Side-chain changes at a nanobody interface

The target is (S)-ureidoglycine aminohydrolase cupin domain-containing protein.

Target sequence, possibly one domain of the protein: MKVQKLAQPASIKSLEDWGSVAGVPGTDAIQLSGLQTVIPGKEDIDSGIFACTAGSYRRGVKQAEIMHFLEGIGSFTPDGEATLTFKPGDTFFFAANTQGTWVMDTPMRKLYVIFDATAES

Starting nanobody, numbered sequentially along the chain: QGQLVESGGGLVQPGGSLRLSCADAGDIFSYFYYAWYRQAPGKERELVARINSSGYTTYADFVKGRFTISRDNAKSTLYLQMNSLKPEDTAMYYCARSPPYLGDILYWGQGTRVTVSA

Computed backbone of the complex, before any changes:
Amino acid sequence: MKVQKLAQPASIKSLEDWGSVAGVPGTDAIQLSGLQTVIPGKEDIDSGIFACTAGSYRRGVKQAEIMHFLEGIGSFTPDGEATLTFKPGDTFFFAANTQGTWVMDTPMRKLYVIFDATAES
Amino acid sequence: QGQLVESGGGLVQPGGSLRLSCADAGDIFSYFYYAWYRQAPGKERELVARINSSGYTTYADFVKGRFTISRDNAKSTLYLQMNSLKPEDTAMYYCARSPPYLGDILYWGQGTRVTVSA
């Protein structure tokens, strides 16, 4: 199958339990859920739906990432840079090796693609 | 959830083989990512091999051709087949898991010791 449809990702009710991540010191853990998608022939790409509870946590990823927000409001502050706010309909484009702090003012849901854009094919 | 439980380590002569296993009970195994790391005495823990939920694998350069990572989703078990073992492979070997999306957040097992000596 070359083309797969993820219909109405904001409305999908059954997400997998992805556990939790520690919040910033002095805050509650962030509960995680999601649904993976698979691109045949590109199984090294991590894509799907990510959802989490409100709160704050640190994140760093070596790969590049594209994400589109479906639900929730909050912000991301890259280390040493100005804070970027998000709301439903916003899209963030992360360069490789982006580190920073997420703040979810409400529960959040996003579509994401994490990928390695190295020169070697 | 449960612990990651490694087994299959031991003493082996150079050129020998071992198969390491890591059991991770529960219903999360099929969609989580897994890896083997190792730590020799006095050294930092280093990646040996990784496998994602689709079965895509990556190996450290020093391992190329000698070790094979695999997973059996029906048994919730991760494997590392180690062939052509060298004294330099002597280390504590750790199973690790991470959720999708947050693949850099690792949960560690207790480790199993591999000793390669004549």

All structures and binding outcomes here are computed predictions, and none has been measured.

1. Problem: A mutant with S to R at position 54 and Y to F at position 56 is predicted to bind about as well as the starting design. True or false? Solution: True, about equally. In CDR2, R54 reaches target V38 and hydrogen-bonds to the backbone of target E43, while F56 keeps target E43 but loses D44. Gains and losses may cancel, and the starting design remains the current lead.

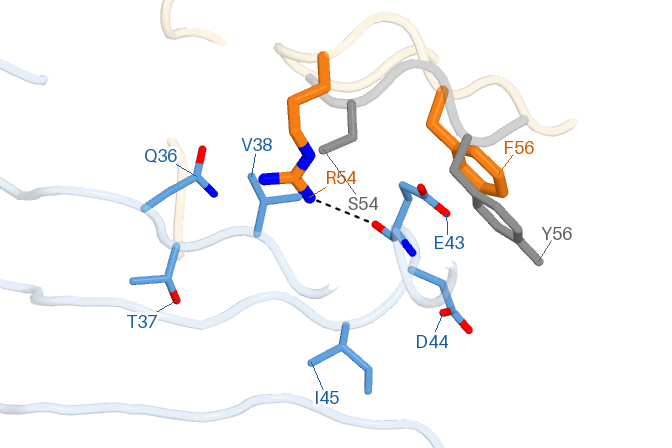
S to R at position 54 and Y to F at position 56 near target V38, E43 and D44, with old side chains gray, new ones orange and target residues blue. Each close-up shows one of several predicted models, with close polar atoms joined by dashes; some don't hold up in repeat predictions, and the text doesn't count them.

2. Problem: Does Y to S at position 101 make the binder stickier in the model? Solution: No, less sticky. Y101, in CDR3, lies against target F50, R59, Y112 and I114 and hydrogen-bonds to E65 and K110. Serine keeps only F50, Y112 and a backbone bond to target D46, probably leaving this pocket underfilled.

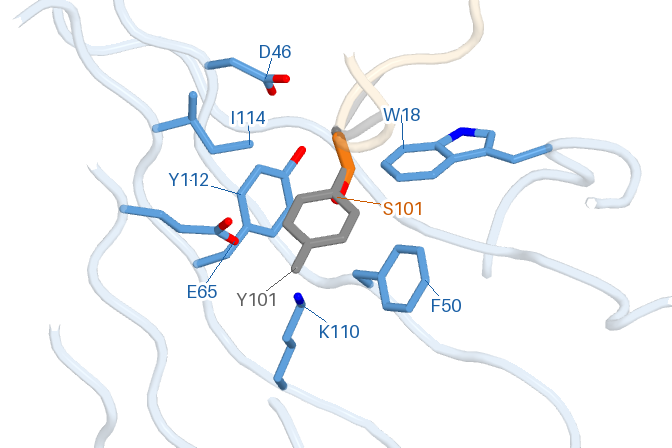
Y to S at position 101, with target F50, E65, K110 and Y112.

3. Problem: Classify the predicted effect on affinity of S to T at position 53 plus Y to F at position 101: enhancing, neutral or detrimental? Solution: Strongly detrimental. In the current lead, S53 hydrogen-bonds to target Q36, and Y101 to target E65 and K110. Losing the tyrosine hydroxyl may matter, but the mutant cannot be placed reliably, and this pair alone cannot assign blame.

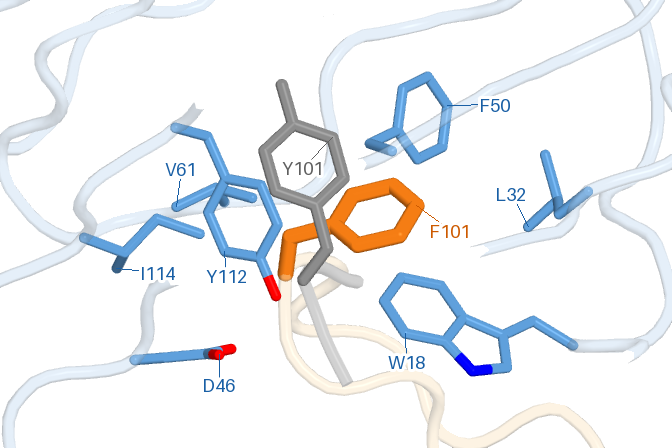
Y to F at position 101, with target F50, Y112 and I114.

4. Problem: Is the mutant with Y to F at position 31 predicted to bind worse than the current lead? Solution: No, they are comparable. This CDR1 ring still rests on target E16 and W18, and its hydrogen bond to the target D17 backbone becomes simple packing. The hydroxyl seems dispensable, but the change is not kept.

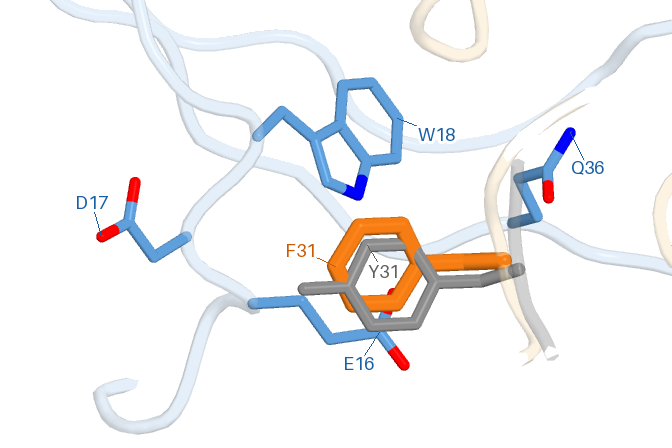
Y to F at position 31, with target E16, D17 and W18.

5. Problem: Is it true that Y to R at position 101 would leave predicted binding unaffected? Solution: No, it would drop sharply. No dependable bound structure emerges. Arginine might pair with target E65, but its charge plausibly suits the tyrosine's pocket poorly, since target R59 and K110 are also positive.

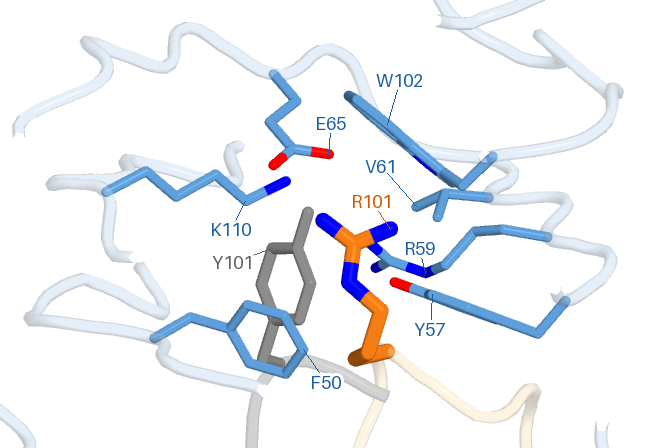
Y to R at position 101, laid onto the earlier design's pose, with target R59, E65 and K110.

6. Problem: A mutant with Y to Q at position 33 and the current lead are expected to bind about equally. True or false? Solution: True. Y33, in CDR1, hydrogen-bonds to target Q36 and D46, whereas glutamine makes no lasting contact. Those bonds apparently bring little net benefit. The current lead stands.

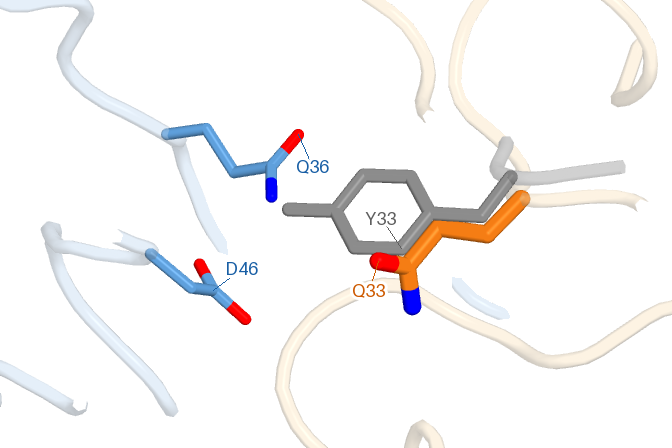
Y to Q at position 33, with target Q36 and D46.

7. Problem: Do I to F at position 28 and N to G at position 52 make the modelled binder stickier? Solution: No, far less sticky. Beforehand, I28 only grazes target D17, and N52 hydrogen-bonds to the backbone of target E43. The mutant's placement is uncertain, so added bulk, a lost bond or a looser CDR2 could each be responsible.

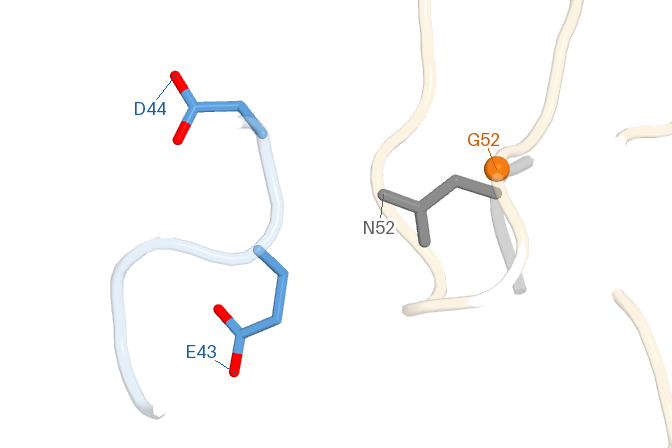
N to G at position 52, with target E43 and D44.

8. Problem: Is I to V at position 28, with Y to R at position 101, enhancing, neutral or detrimental for predicted affinity? Solution: Severely detrimental. There is no trustworthy complex from which to read new contacts. Arginine alone does similar harm in mutant 5, so trimming the binder side chain beside target D17 need not be the cause.

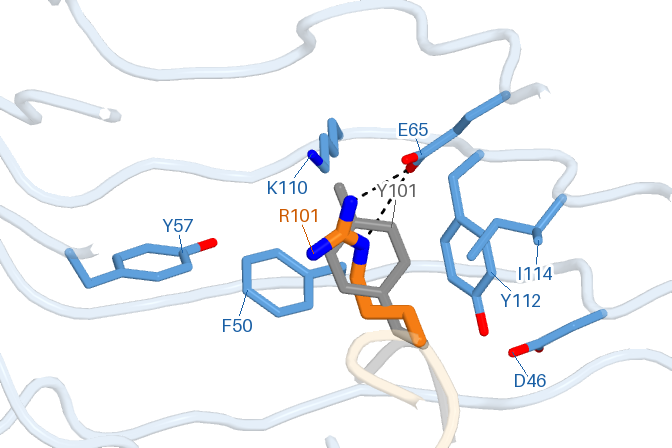
Y to R at position 101, with target F50, E65 and K110.

9. Problem: Is the mutant with Y to D at position 101 computed to bind worse than the current lead? Solution: Yes, worse. Aspartate forms a salt bridge with target K110 but sits near the negative target E65 and loses the tyrosine's backbone bonds. Repulsion and reduced packing likely outweigh the new pairing.

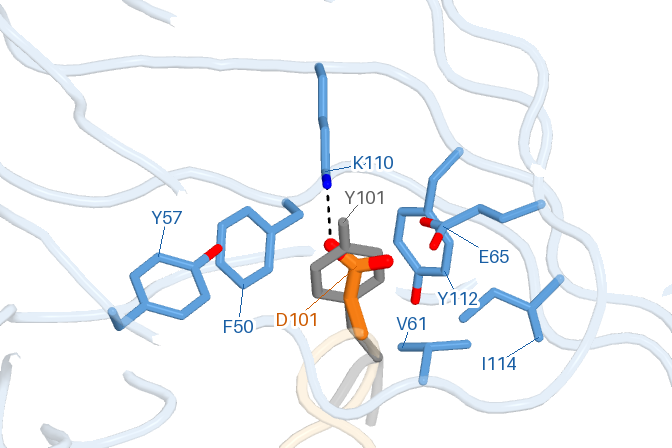
Y to D at position 101, with target F50, E65, K110 and I114.

10. Problem: Would Y to F at position 33 leave predicted binding unaffected? Solution: No, it would rise. F33 gives up the hydrogen bonds to target Q36 and D46 but, unlike glutamine, still leans on D46. Perhaps the ring is useful, while the hydroxyl costs more to strip of water than its bonds repay. This mutant becomes the current lead.

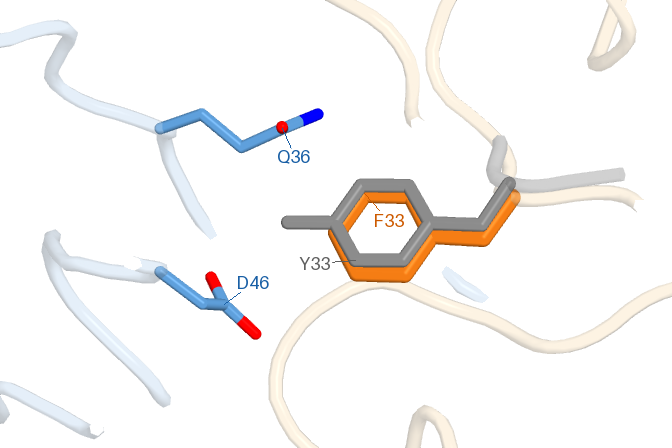
Y to F at position 33, with target Q36 and D46.

11. Problem: A mutant with Y to N at position 101 and I to F at position 105 roughly matches the current lead in predicted binding. True or false? Solution: True. N101 retains target F50 and Y112 and bonds to D46 and E65, but loses K110 and I114. F105 loses the isoleucine's contact with target V21. The surviving E65 bond may help, though neither change is tested alone, and neither is kept.

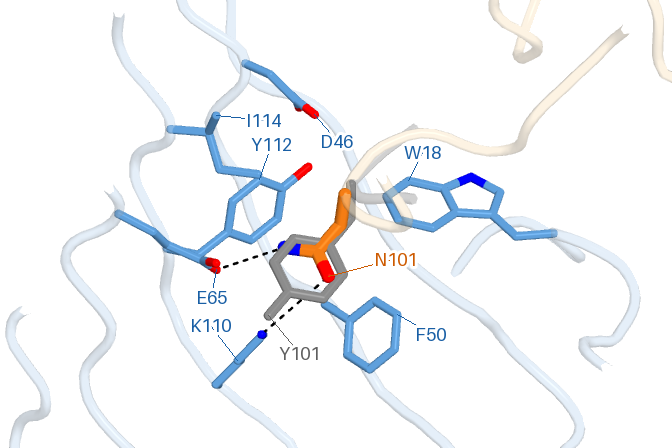
Y to N at position 101, with target D46, F50, E65 and Y112.

12. Problem: Is N to T at position 52 expected to make the binder stickier? Solution: No, less sticky. The hydrogen bond to the backbone of target E43 disappears, and threonine finds no stable replacement. Its shorter, branched side chain probably cannot reach as the amide does.

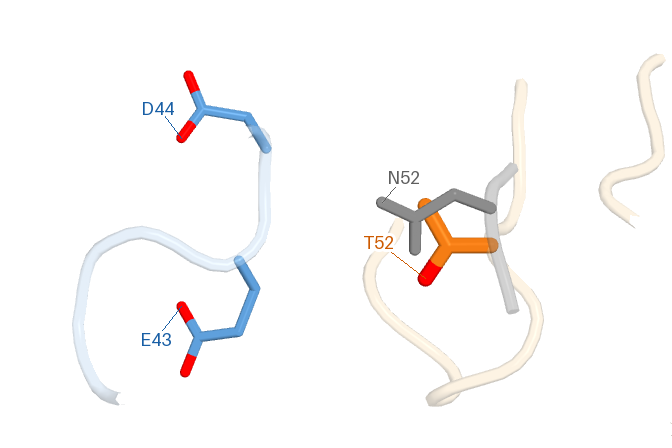
N to T at position 52, with target E43 and D44.

13. Problem: Classify F to L at position 32 by modelled affinity: enhancing, neutral or detrimental? Solution: Enhancing. Phenylalanine rests on target W18, which leucine only brushes. However, binder I28 now meets W18, binder P99 meets target L32, and binder Y101 regains packing against target R59. The smaller residue may let its neighbours settle. This mutant is now the current lead.

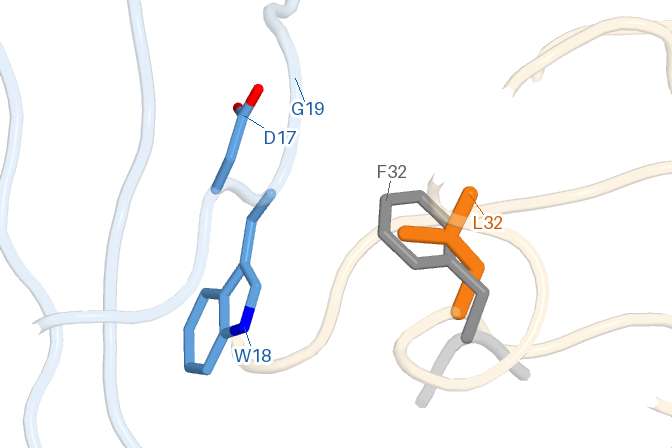
F to L at position 32, with target D17, W18 and G19.

14. Problem: Is a mutant with Y to S at position 101 predicted to bind worse than this current lead? Solution: Yes, worse. As in mutant 2, serine loses target R59, E65, K110 and I114, again suggesting an underfilled pocket. The salt bridge from binder D104 to target R59 also goes.

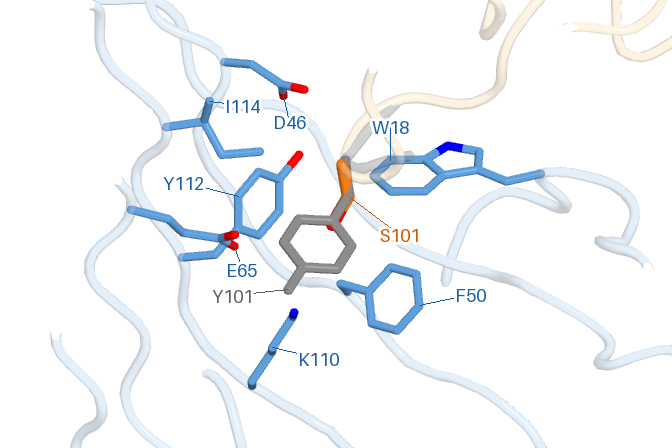
Y to S at position 101, with target E65, K110 and I114.

15. Problem: Is it true that S to T at position 53 would leave computed binding unaffected? Solution: Yes, essentially unaffected. Either hydroxyl hydrogen-bonds to target Q36, and serine stays. This points to phenylalanine at 101 as the likelier trouble in mutant 3, although the background differs.

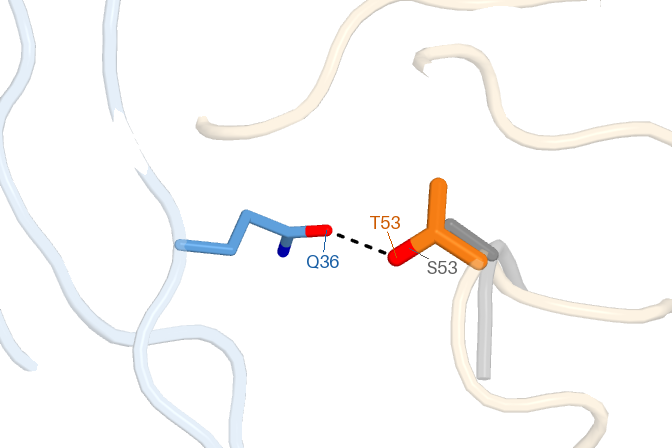
S to T at position 53, with target Q36.

16. Problem: A mutant with Y to S at position 101 and G to P at position 103 is predicted to bind about as well as the current lead. True or false? Solution: False; it is predicted to bind better. S101 makes the same reduced contacts as before, but P103 reaches target I114, where glycine had no steady partner. Binder D104 trades its salt bridge for hydrogen bonds to the backbone of target G60 and K62. Only proline separates this from mutant 14, so it earns the credit, perhaps by stiffening CDR3 in a favorable shape. Both changes enter the current lead.

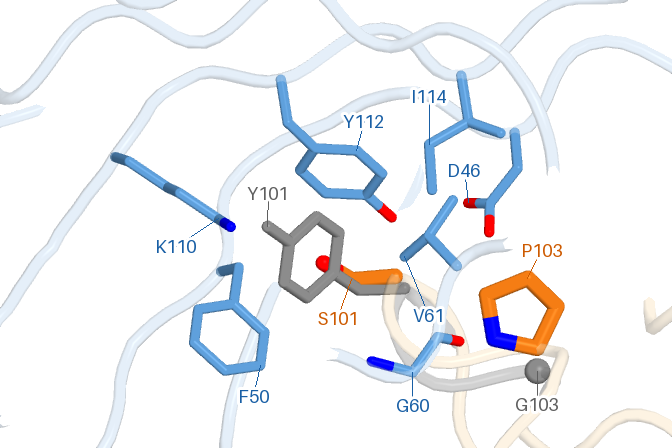
Y to S at position 101 and G to P at position 103, with target F50, G60, Y112 and I114.

17. Problem: Do Y to T at position 31 and S to K at position 54 make the binder stickier in the model? Solution: No, about equally sticky. T31 keeps target E16 and bonds to the D17 backbone but loses W18 and Q36. K54 leaves target E43 and merely skims Q36 and V38. New packing of binder L32 against target W18, and binder F33 against target Q36, may compensate. Neither change is kept.

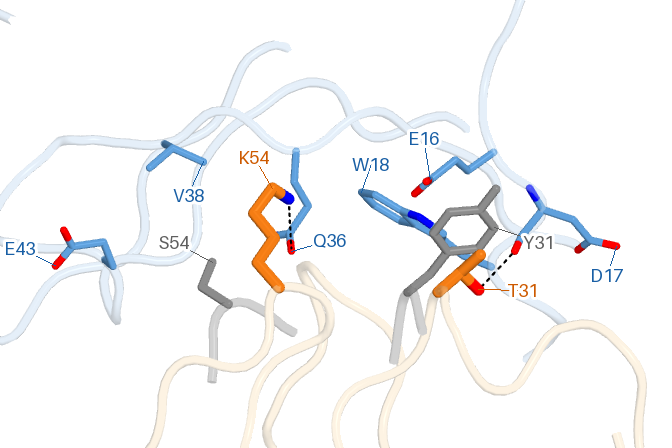
Y to T at position 31 and S to K at position 54, with target E16, D17, W18, V38 and E43.

The best design overall is mutant 16, predicted to bind far better than the start, with a confidently modelled interface. It carries F to L at position 32, Y to F at position 33, Y to S at position 101 and G to P at position 103.

Final sequence: QGQLVESGGGLVQPGGSLRLSCADAGDIFSYLFYAWYRQAPGKERELVARINSSGYTTYADFVKGRFTISRDNAKSTLYLQMNSLKPEDTAMYYCARSPPSLPDILYWGQGTRVTVSA

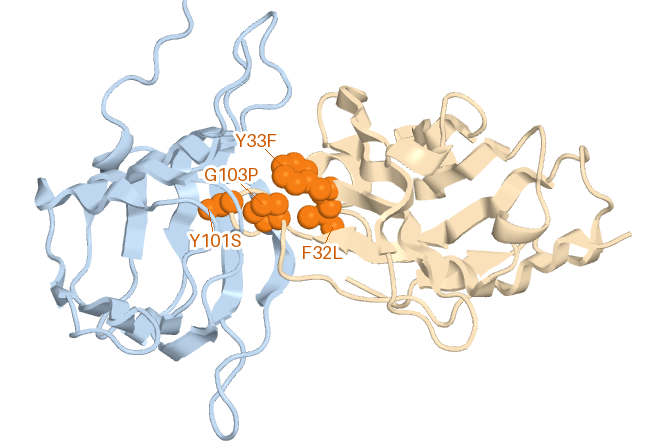
The whole final complex, with the target pale blue, the binder pale orange and side chains that differ from the start as orange spheres.

What, then, does this target want? The predictions favor an interface carried largely by CDR3. Nonpolar binder residues P99, P100, L102, P103 and I105 cover target W18, V21, L32, F50, Y57 and I114, while binder D104 bonds to the target backbone. With glycine at 103, position 101 favors tyrosine, though asparagine is tolerated alongside F105. Serine there does well only when paired with proline at 103.

In the binder's CDR1, the predictions favor leucine at 32 and phenylalanine at 33. In CDR2, they favor asparagine at 52, reaching the backbone of target E43, and accept either small hydroxyl residue at 53. Binder positions 31, 54 and 56 tolerate the changes tried. The predictions argue against arginine or aspartate at 101, where the target presents both charges, against replacing binder N52, and, less certainly, against phenylalanine at 101.